# Fitting an antibody to an HPt domain

How does one antibody cover a surface where aromatic and aliphatic side chains lie beside both acids and bases? Nonpolar groups favor burial, while charged groups need water or a polar partner. That is the problem posed by this site on an HPt domain-containing protein from Bacteroidota.

Target: MDIKWNTSLLDLKNLIGISRGDPDQILKYLEQFQKLIPPRLAQLQQGLGKKDREMIRKIVHQMSPQLQFFGIEGIGTTITRLEFEYETLPMEELEDLVKHLIINLESALLEIVRIIRTYFK

Starting antibody Fv: VH: EVQLQQSGAELVRPGSSVKISCKGSGYTSGGFFMNWVKQRPGQGLEWIGQIFLYYGVANYNGKFKGKATLTADKSSSTAYMQLSSLTSEDSAVYFCASTAFNTRGAMAFWGQGTSVTVSS VL: DIVLTQSPASLTVSLGQRATISCRASESVYSNGNNKLHWYQQKPGQPPKLLIYRASTLQSGIPARFSGSGSRTDFTLTINPVEADDVATYYCQQYGGHSRTFGGGTKLEIK

Predicted structure:
Amino acid sequence: MDIKWNTSLLDLKNLIGISRGDPDQILKYLEQFQKLIPPRLAQLQQGLGKKDREMIRKIVHQMSPQLQFFGIEGIGTTITRLEFEYETLPMEELEDLVKHLIINLESALLEIVRIIRTYFK
Amino acid sequence: EVQLQQSGAELVRPGSSVKISCKGSGYTSGGFFMNWVKQRPGQGLEWIGQIFLYYGVANYNGKFKGKATLTADKSSSTAYMQLSSLTSEDSAVYFCASTAFNTRGAMAFWGQGTSVTVSS
Amino acid sequence: DIVLTQSPASLTVSLGQRATISCRASESVYSNGNNKLHWYQQKPGQPPKLLIYRASTLQSGIPARFSGSGSRTDFTLTINPVEADDVATYYCQQYGGHSRTFGGGTKLEIK
Repeated sequence: MDIKWNTSLLDLKNLIGISRGDPDQILKYLEQFQKLIPPRLAQLQQGLGKKDREMIRKIVHQMSPQLQFFGIEGIGTTITRLEFEYETLPMEELEDLVKHLIINLESALLEIVRIIRTYFK
Repeated sequence: EVQLQQSGAELVRPGSSVKISCKGSGYTSGGFFMNWVKQRPGQGLEWIGQIFLYYGVANYNGKFKGKATLTADKSSSTAYMQLSSLTSEDSAVYFCASTAFNTRGAMAFWGQGTSVTVSS
Repeated sequence: DIVLTQSPASLTVSLGQRATISCRASESVYSNGNNKLHWYQQKPGQPPKLLIYRASTLQSGIPARFSGSGSRTDFTLTINPVEADDVATYYCQQYGGHSRTFGGGTKLEIK
């Protein structure tokens, strides 16, 4: 049974486009995601535990352009709100947005690992 | 097993357009690039462009921009190439060829070719 | 675009001998850890057939008498020993630049 391309958590159209159809370049970008995201997840967890609004906003701001590049499903509004509403959000709501971001980043990371193993190895 | 089936031969007039198809089977079509390659009688191979079937993202040889338009229907695993403003220089056999990710850009699977003859 | 120059344009060898075909690139095709050069065989009336990818990796189902070597700008396809079934035109192809380009081809004939 052939494995179909399935990226329900990711929209890789832009990544495919800028890679100009070079599978080695596509793999390089996917591997950069694998390298980038785990330290950011750890930092987000730390910011969440400390309830540190400025730390959370800084982390989100640093990774926002890279996350948009990977087309991760369901996080655009969350990133925008964390980046621009972090001072005014009730803390409980801020924490919920951070938790939502963490869950989606973890799921996206697993999908990237699957794509690499299925199509590039 | 991957198989690529191209549409049949075309006899067309100068100035017209033609659209040829390449249907893939036997693998995940969304994970592969479909390439198009031109070969005039007794001549070498020319890469026209490629399309990623799942997203419809195309990349072209600059020589063929404005001449060739690549599209795809991922639900039927079919790639299309339209050639416009045909001249005798467009008379050739056109191949589709699939790039598997594990061959890292090599065209591992080829269609049988479609002959296009531009004649007045 | 990267220009690929193949030599010789044609080659006649005896059965059982070695055939050597050269492909020179106008600039390096090495990037992302790979030499981005492939070899194809084409017989009249047939589509091309992949022989070797990434300069030296033999495609599944291709006999071991085909081998590839070289790096960056200078590449070689070797057929040893040459058999009757090897009468064909051979093309190198790169995917390291903006566009894919093919070499001009080398026609192999048997004496």

All structures and effects here come from computation, not experiment. Numbering runs sequentially along each chain, and antibody residues are marked VH or VL, so unmarked residues belong to the target. Each design is built on the best so far, called the template.

## The VH loops around Trp5 and Tyr119

Problem: VH Gly31 grazes Trp5, and VH Asn102 grazes Tyr119. Does VH G31A + N102K make a weaker binder?

Solution: Not weaker; predicted stronger, in fact, and this becomes the template. VH Ala31 rests against Trp5 and Tyr119, while VH Lys102 only brushes the target's C-terminal end. The added methyl plausibly fills a small gap, though neither change is tested alone.

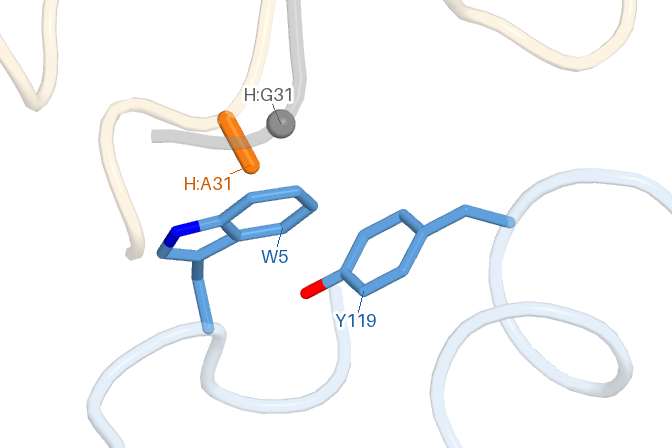
VH G31A beside Trp5 and Tyr119, with the old residue gray, the new one orange and target residues blue. The close-ups each come from a single predicted structure, whose polar contacts are dashed; the text goes by what most predictions agree on, which may be fewer bonds.

Problem: VH Ser29 skims the target's N-terminal stretch and Tyr119. VH Tyr54 lies against Trp5 and Asn6, hydrogen-bonding to the latter. Is the binder worse after VH S29T + Y54V?

Solution: Yes, it is predicted to bind worse. Neither replacement keeps a steady contact, and valine is probably too short to stand in for the ring.

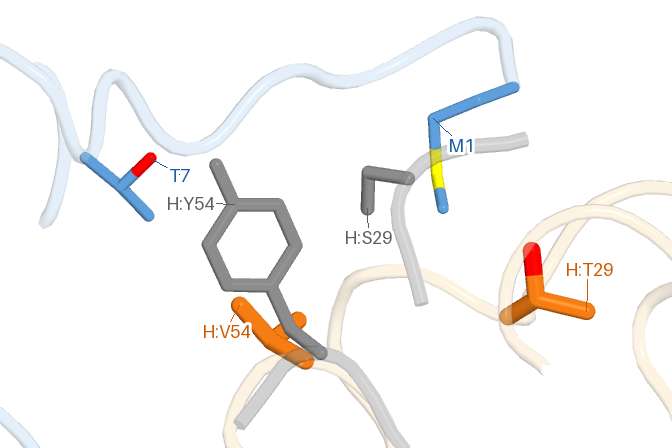
VH S29T + Y54V with Met1 and Thr7, the old binder overlaid on the new pose.

Problem: VH Ser29 makes only glancing contacts and VH Ala100 no lasting ones, but VH Arg104 forms a salt bridge with Asp24 and a hydrogen bond to the Phe120 backbone. If we introduce VH S29D + A100M + R104G, does binding go down?

Solution: No, predicted binding goes up, and all three changes join the template. VH Asp29 brushes Lys4 and Tyr119, VH Gly104 brushes Pro23 and Asp24, and VH Met100 stays clear. VL Arg54 now pairs with Asp24, so removing one arginine may make room for another.

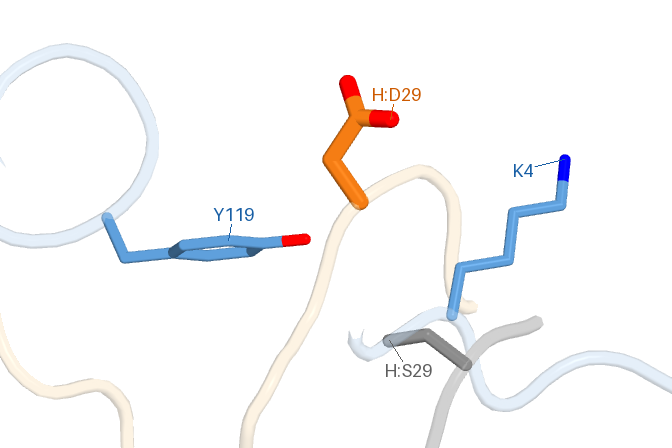
VH S29D near Lys4 and Tyr119, the old binder overlaid on the new pose.

## The acidic loop and the face around Ile16

Problem: VL Asn32 touches Asp24 and hydrogen-bonds to Gln25. VL Tyr95 lies over Asp22 and Asp24, hydrogen-bonding to Asp24. Which direction does binding move with VL N32Y + Y95I?

Solution: Nowhere; the prediction stays about flat, and the template stands. VL Tyr32 spreads over Asp24, Gln25 and Lys28, VL Ile95 hardly reaches the target, and VH Gln50 gains a bond to the Arg20 backbone. Gains and losses may cancel.

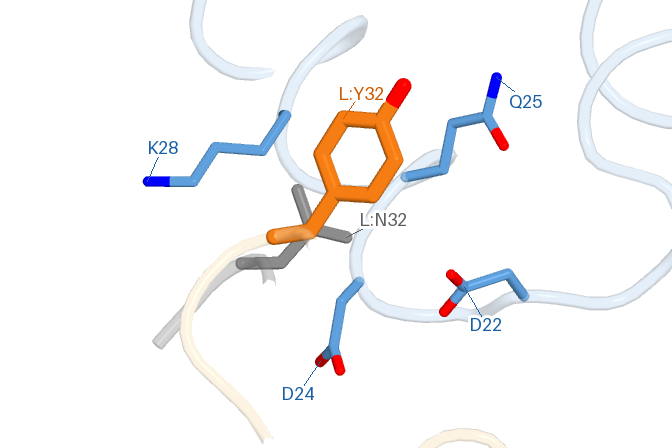
VL N32Y with Asp22, Asp24, Gln25 and Lys28.

Problem: VH Phe52 sits against Trp5 and Ile16. VH Tyr55 covers Trp5, Asp11, Leu12, Lys13 and Ile16, hydrogen-bonding to Trp5 and the Leu12 backbone. VH Lys102 meets Phe120 and bonds backbone to backbone with Tyr119. What consequence does VH F52Y + Y55T + K102R have?

Solution: Predicted binding becomes weaker. VH Tyr52 and VH Arg102 preserve their contacts, but VH Thr55 reaches only Lys13, making that lost ring the likeliest cause.

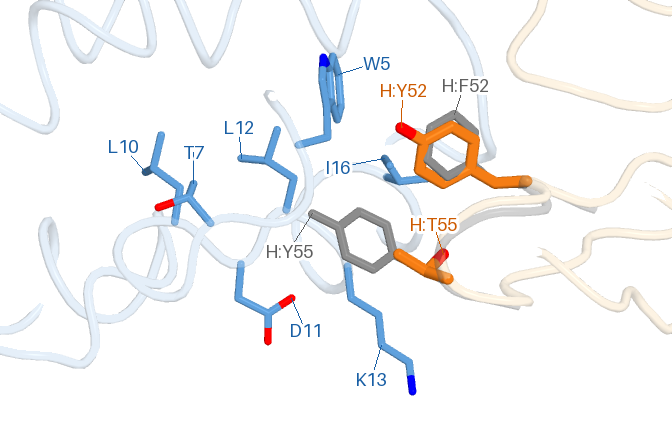
VH Y55T + F52Y with Trp5, Leu12, Lys13 and Ile16.

Problem: VH Tyr55 spans the surface between Trp5 and Ile16, while VL His98 touches and hydrogen-bonds to Arg20. Might VH Y55I + VL H98E make a weaker binder?

Solution: Yes, a weaker one in the model. VH Ile55 retains only Lys13, and VL Glu98 meets Arg20 without the hydrogen bond. Hydrophobicity alone seems a poor substitute for tyrosine's reach and hydroxyl.

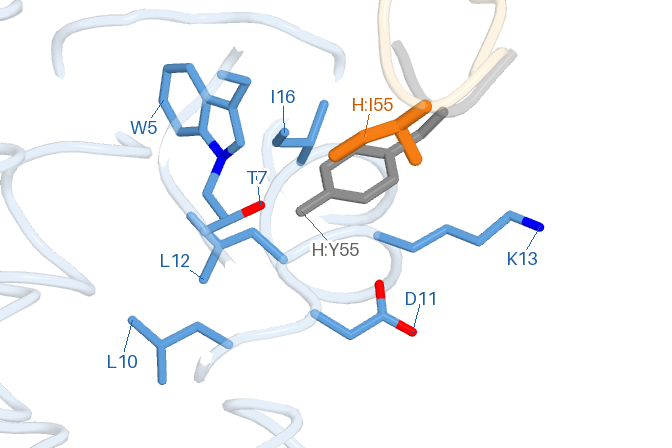
VH Y55I with Trp5, Leu12, Lys13 and Ile16.

Problem: VH Phe52 contacts Trp5 and Ile16. Asp24 takes a hydrogen bond from VL Asn34 and a salt bridge from VL Arg54. Is the binder worse than the template after VH F52Y + VL N34D + VL R54F?

Solution: Yes, it is predicted to bind far worse. Both VL positions let go of the target. VH Tyr52 gains a hydrogen bond to Trp5, but VH Ala31 and VH Tyr55 lose their hold on it. A new acid near Asp24 and disturbed packing around Trp5 could both contribute.

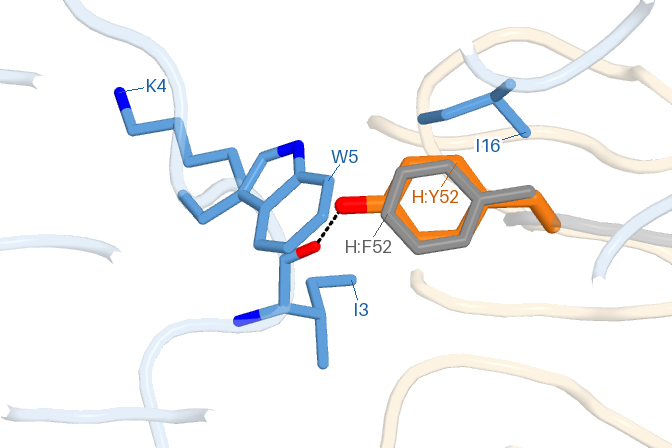
VH F52Y with Ile3, Lys4, Trp5 and Ile16.

## CDR-H1 and CDR-H3

Problem: VH Gly30 just reaches Tyr119, and VH Gly104 skims Pro23 and Asp24. If we introduce VH G30D + G104F, does binding go down?

Solution: No, predicted binding holds roughly steady, and the template stays. VH Asp30 settles against Lys4 and Trp5 and bonds to the Trp5 backbone, while VH Phe104 makes only light contact. VL Asn34 loses its bond to Asp24, perhaps offsetting the gains.

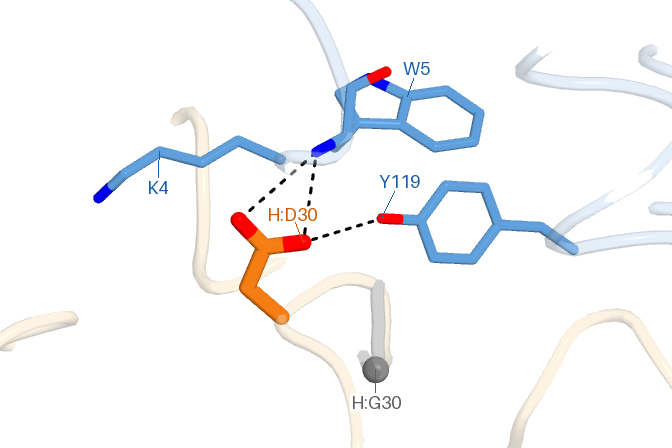
VH G30D with Lys4, Trp5 and Tyr119.

Problem: VH Ala31 nestles against Trp5 and Tyr119, while VH Asp29 and VH Gly104 touch the target lightly. Which direction does binding move when VH D29S + A31G + G104R restores their starting residues?

Solution: Downward, by prediction. VH Ser29 contacts Lys4, VH Gly31 scarcely meets Trp5, and VH Arg104 takes Asp24 back from VL Arg54. The likely net effect is lost packing with no extra salt bridge in return.

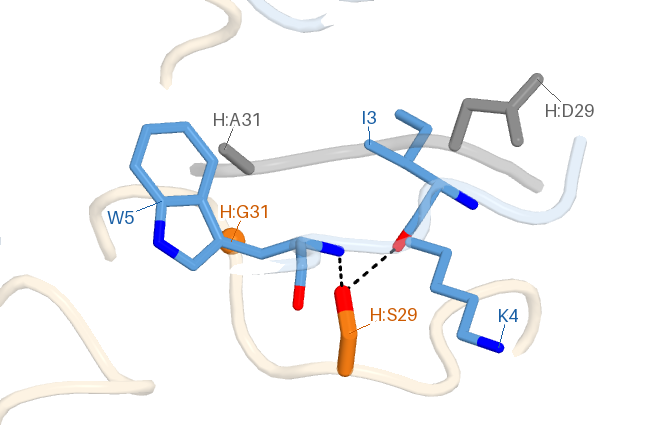
VH D29S + A31G with Ile3, Lys4 and Trp5, the old binder overlaid on the new pose.

Problem: VH Ala31 touches Trp5 and Tyr119, VH Phe32 has no stable target contact, and VH Phe33 covers Ile16 and Gly21. What does VH A31Y + F32Y + F33V do to binding?

Solution: Modelled binding becomes weaker. VH Tyr31 keeps only Tyr119, the other two replacements are out of contact, and VH Phe52 loses Trp5. Tyrosine may be too bulky at VH 31, and valine too small at VH 33.

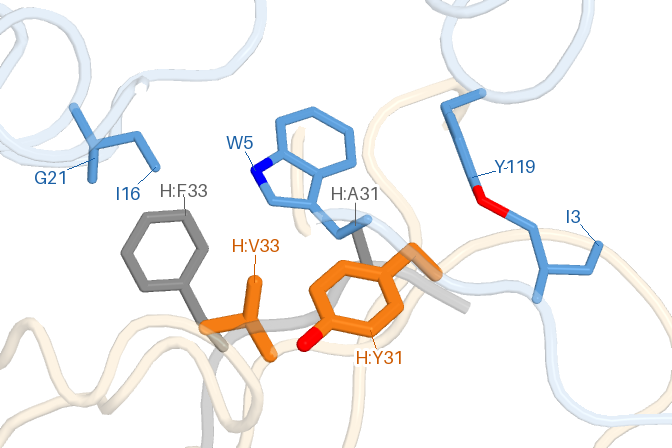
VH A31Y + F33V with Trp5, Ile16, Gly21 and Tyr119.

Problem: VH Phe101 sits among Trp5, Pro23, Ile26, Tyr119 and Phe120. VH Phe52 touches Trp5 and Ile16, and VL Tyr95 covers Asp22 and Asp24. Does VH F52D + VH F101W + VL Y95H make a weaker binder?

Solution: Yes, a far weaker one by prediction, and the pose shifts. VH Trp101 meets Pro23, Leu27 and Phe120, VH Asp52 keeps only Ile16, and VL His95 only Asp22. Several contacts with Trp5 vanish, plausibly because an oversized ring and a charge disrupt the nonpolar packing.

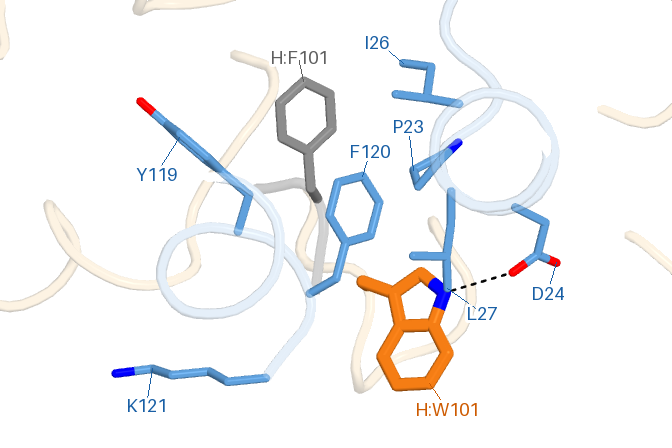
VH F101W with Pro23, Ile26, Leu27, Tyr119 and Phe120.

## The VL loops and CDR-H2

Problem: VH Met107 has no steady target contact, whereas VL Tyr95 engages Asp22 and Asp24. Is the binder worse after VH M107L + VL Y95S?

Solution: No, it is predicted to bind about the same, and the template is kept. Neither replacement engages the target, and Asp22 trades its salt bridge with VL Lys36 for a hydrogen bond from VL Asn32. The contacts do not explain why this costs so little.

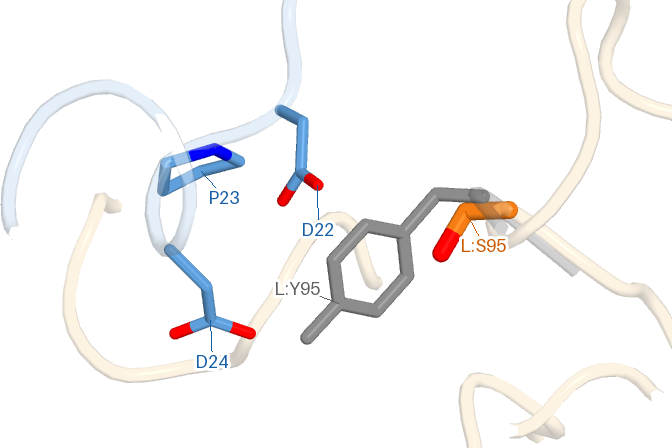
VL Y95S with Asp22, Pro23 and Asp24.

Problem: VH Asp29 grazes Lys4 and Tyr119, and VH Tyr55 stretches from Trp5 to Ile16. If we introduce VH D29V + Y55D, does binding go down?

Solution: Yes, predicted binding drops steeply. VH Val29 is out of contact, VH Asp55 hardly reaches Lys13, and the pose shifts. A short, charged side chain probably suits this largely nonpolar patch poorly.

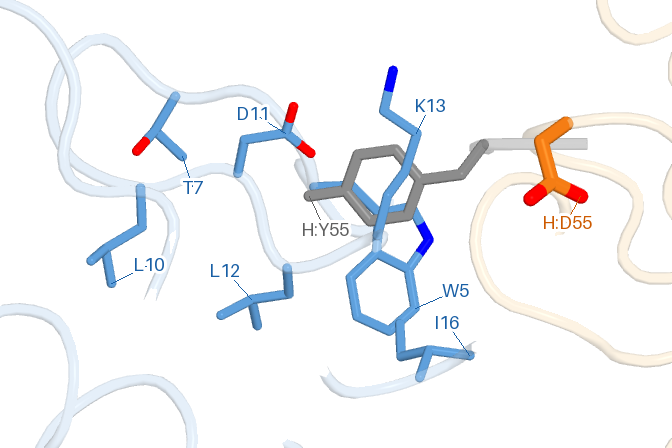
VH Y55D with Trp5, Asp11, Leu12, Lys13 and Ile16.

Problem: VH Gln50 skims Arg20 and Gly21, VL Asn32 meets Asp24 and Gln25, and VL Arg54 pairs with Asp24. Which direction does binding move with VH Q50A + VL N32D + VL R54T?

Solution: Nowhere much; the prediction stays flat, and the changes are not kept. VH Ala50 and VL Thr54 make no steady contact. VL Asp32 sits near the like-charged Asp22 but forms a salt bridge with Lys28, which may repay the one lost.

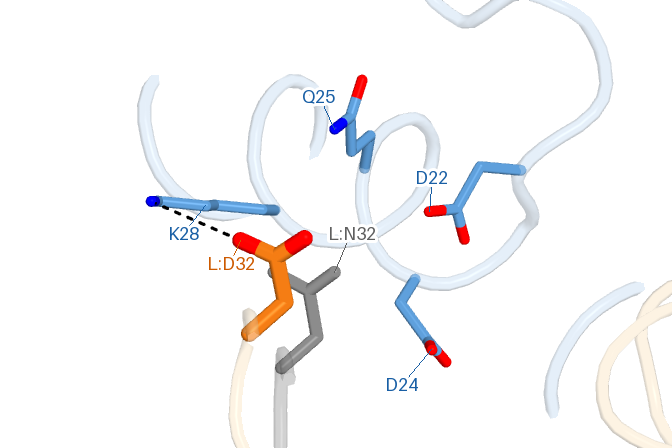
VL N32D with Asp22, Asp24, Gln25 and Lys28.

## The whole interface

The best design carries VH S29D + G31A + A100M + N102K + R104G. It is predicted to bind far better than the starting antibody, with moderate confidence in the modelled interface.

Final sequence: VH: EVQLQQSGAELVRPGSSVKISCKGSGYTDGAFFMNWVKQRPGQGLEWIGQIFLYYGVANYNGKFKGKATLTADKSSSTAYMQLSSLTSEDSAVYFCASTMFKTGGAMAFWGQGTSVTVSS VL: DIVLTQSPASLTVSLGQRATISCRASESVYSNGNNKLHWYQQKPGQPPKLLIYRASTLQSGIPARFSGSGSRTDFTLTINPVEADDVATYYCQQYGGHSRTFGGGTKLEIK

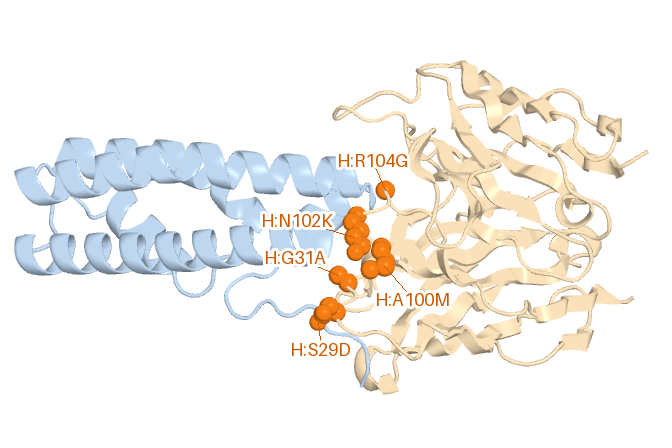
The final complex, with the target pale blue, the binder pale orange and side chains that differ from the start as orange spheres.

The predictions favor aromatic VH side chains around Trp5 and Ile16. The strongest case is VH Tyr55, since designs with threonine, isoleucine or aspartate there all fare worse. VH Phe33, Phe52, Tyr54 and Phe101 also look worth keeping, though every change comes with companions. A small alanine fits VH 31. Glycine at VH 104 appears to let VL Arg54 reach Asp24, and phenylalanine at that VH position is tolerated too.

Around Asp22 and Asp24, the favored design offers hydrogen-bond donors and positive charges, including VL Asn34, Lys36 and Arg54. This side is more forgiving: VL 32, 54 and 95 can each change in some combination without a clear predicted loss. The predictions argue against acids at VH 52, VH 55 or VL 34, and against changes that loosen the packing around Trp5.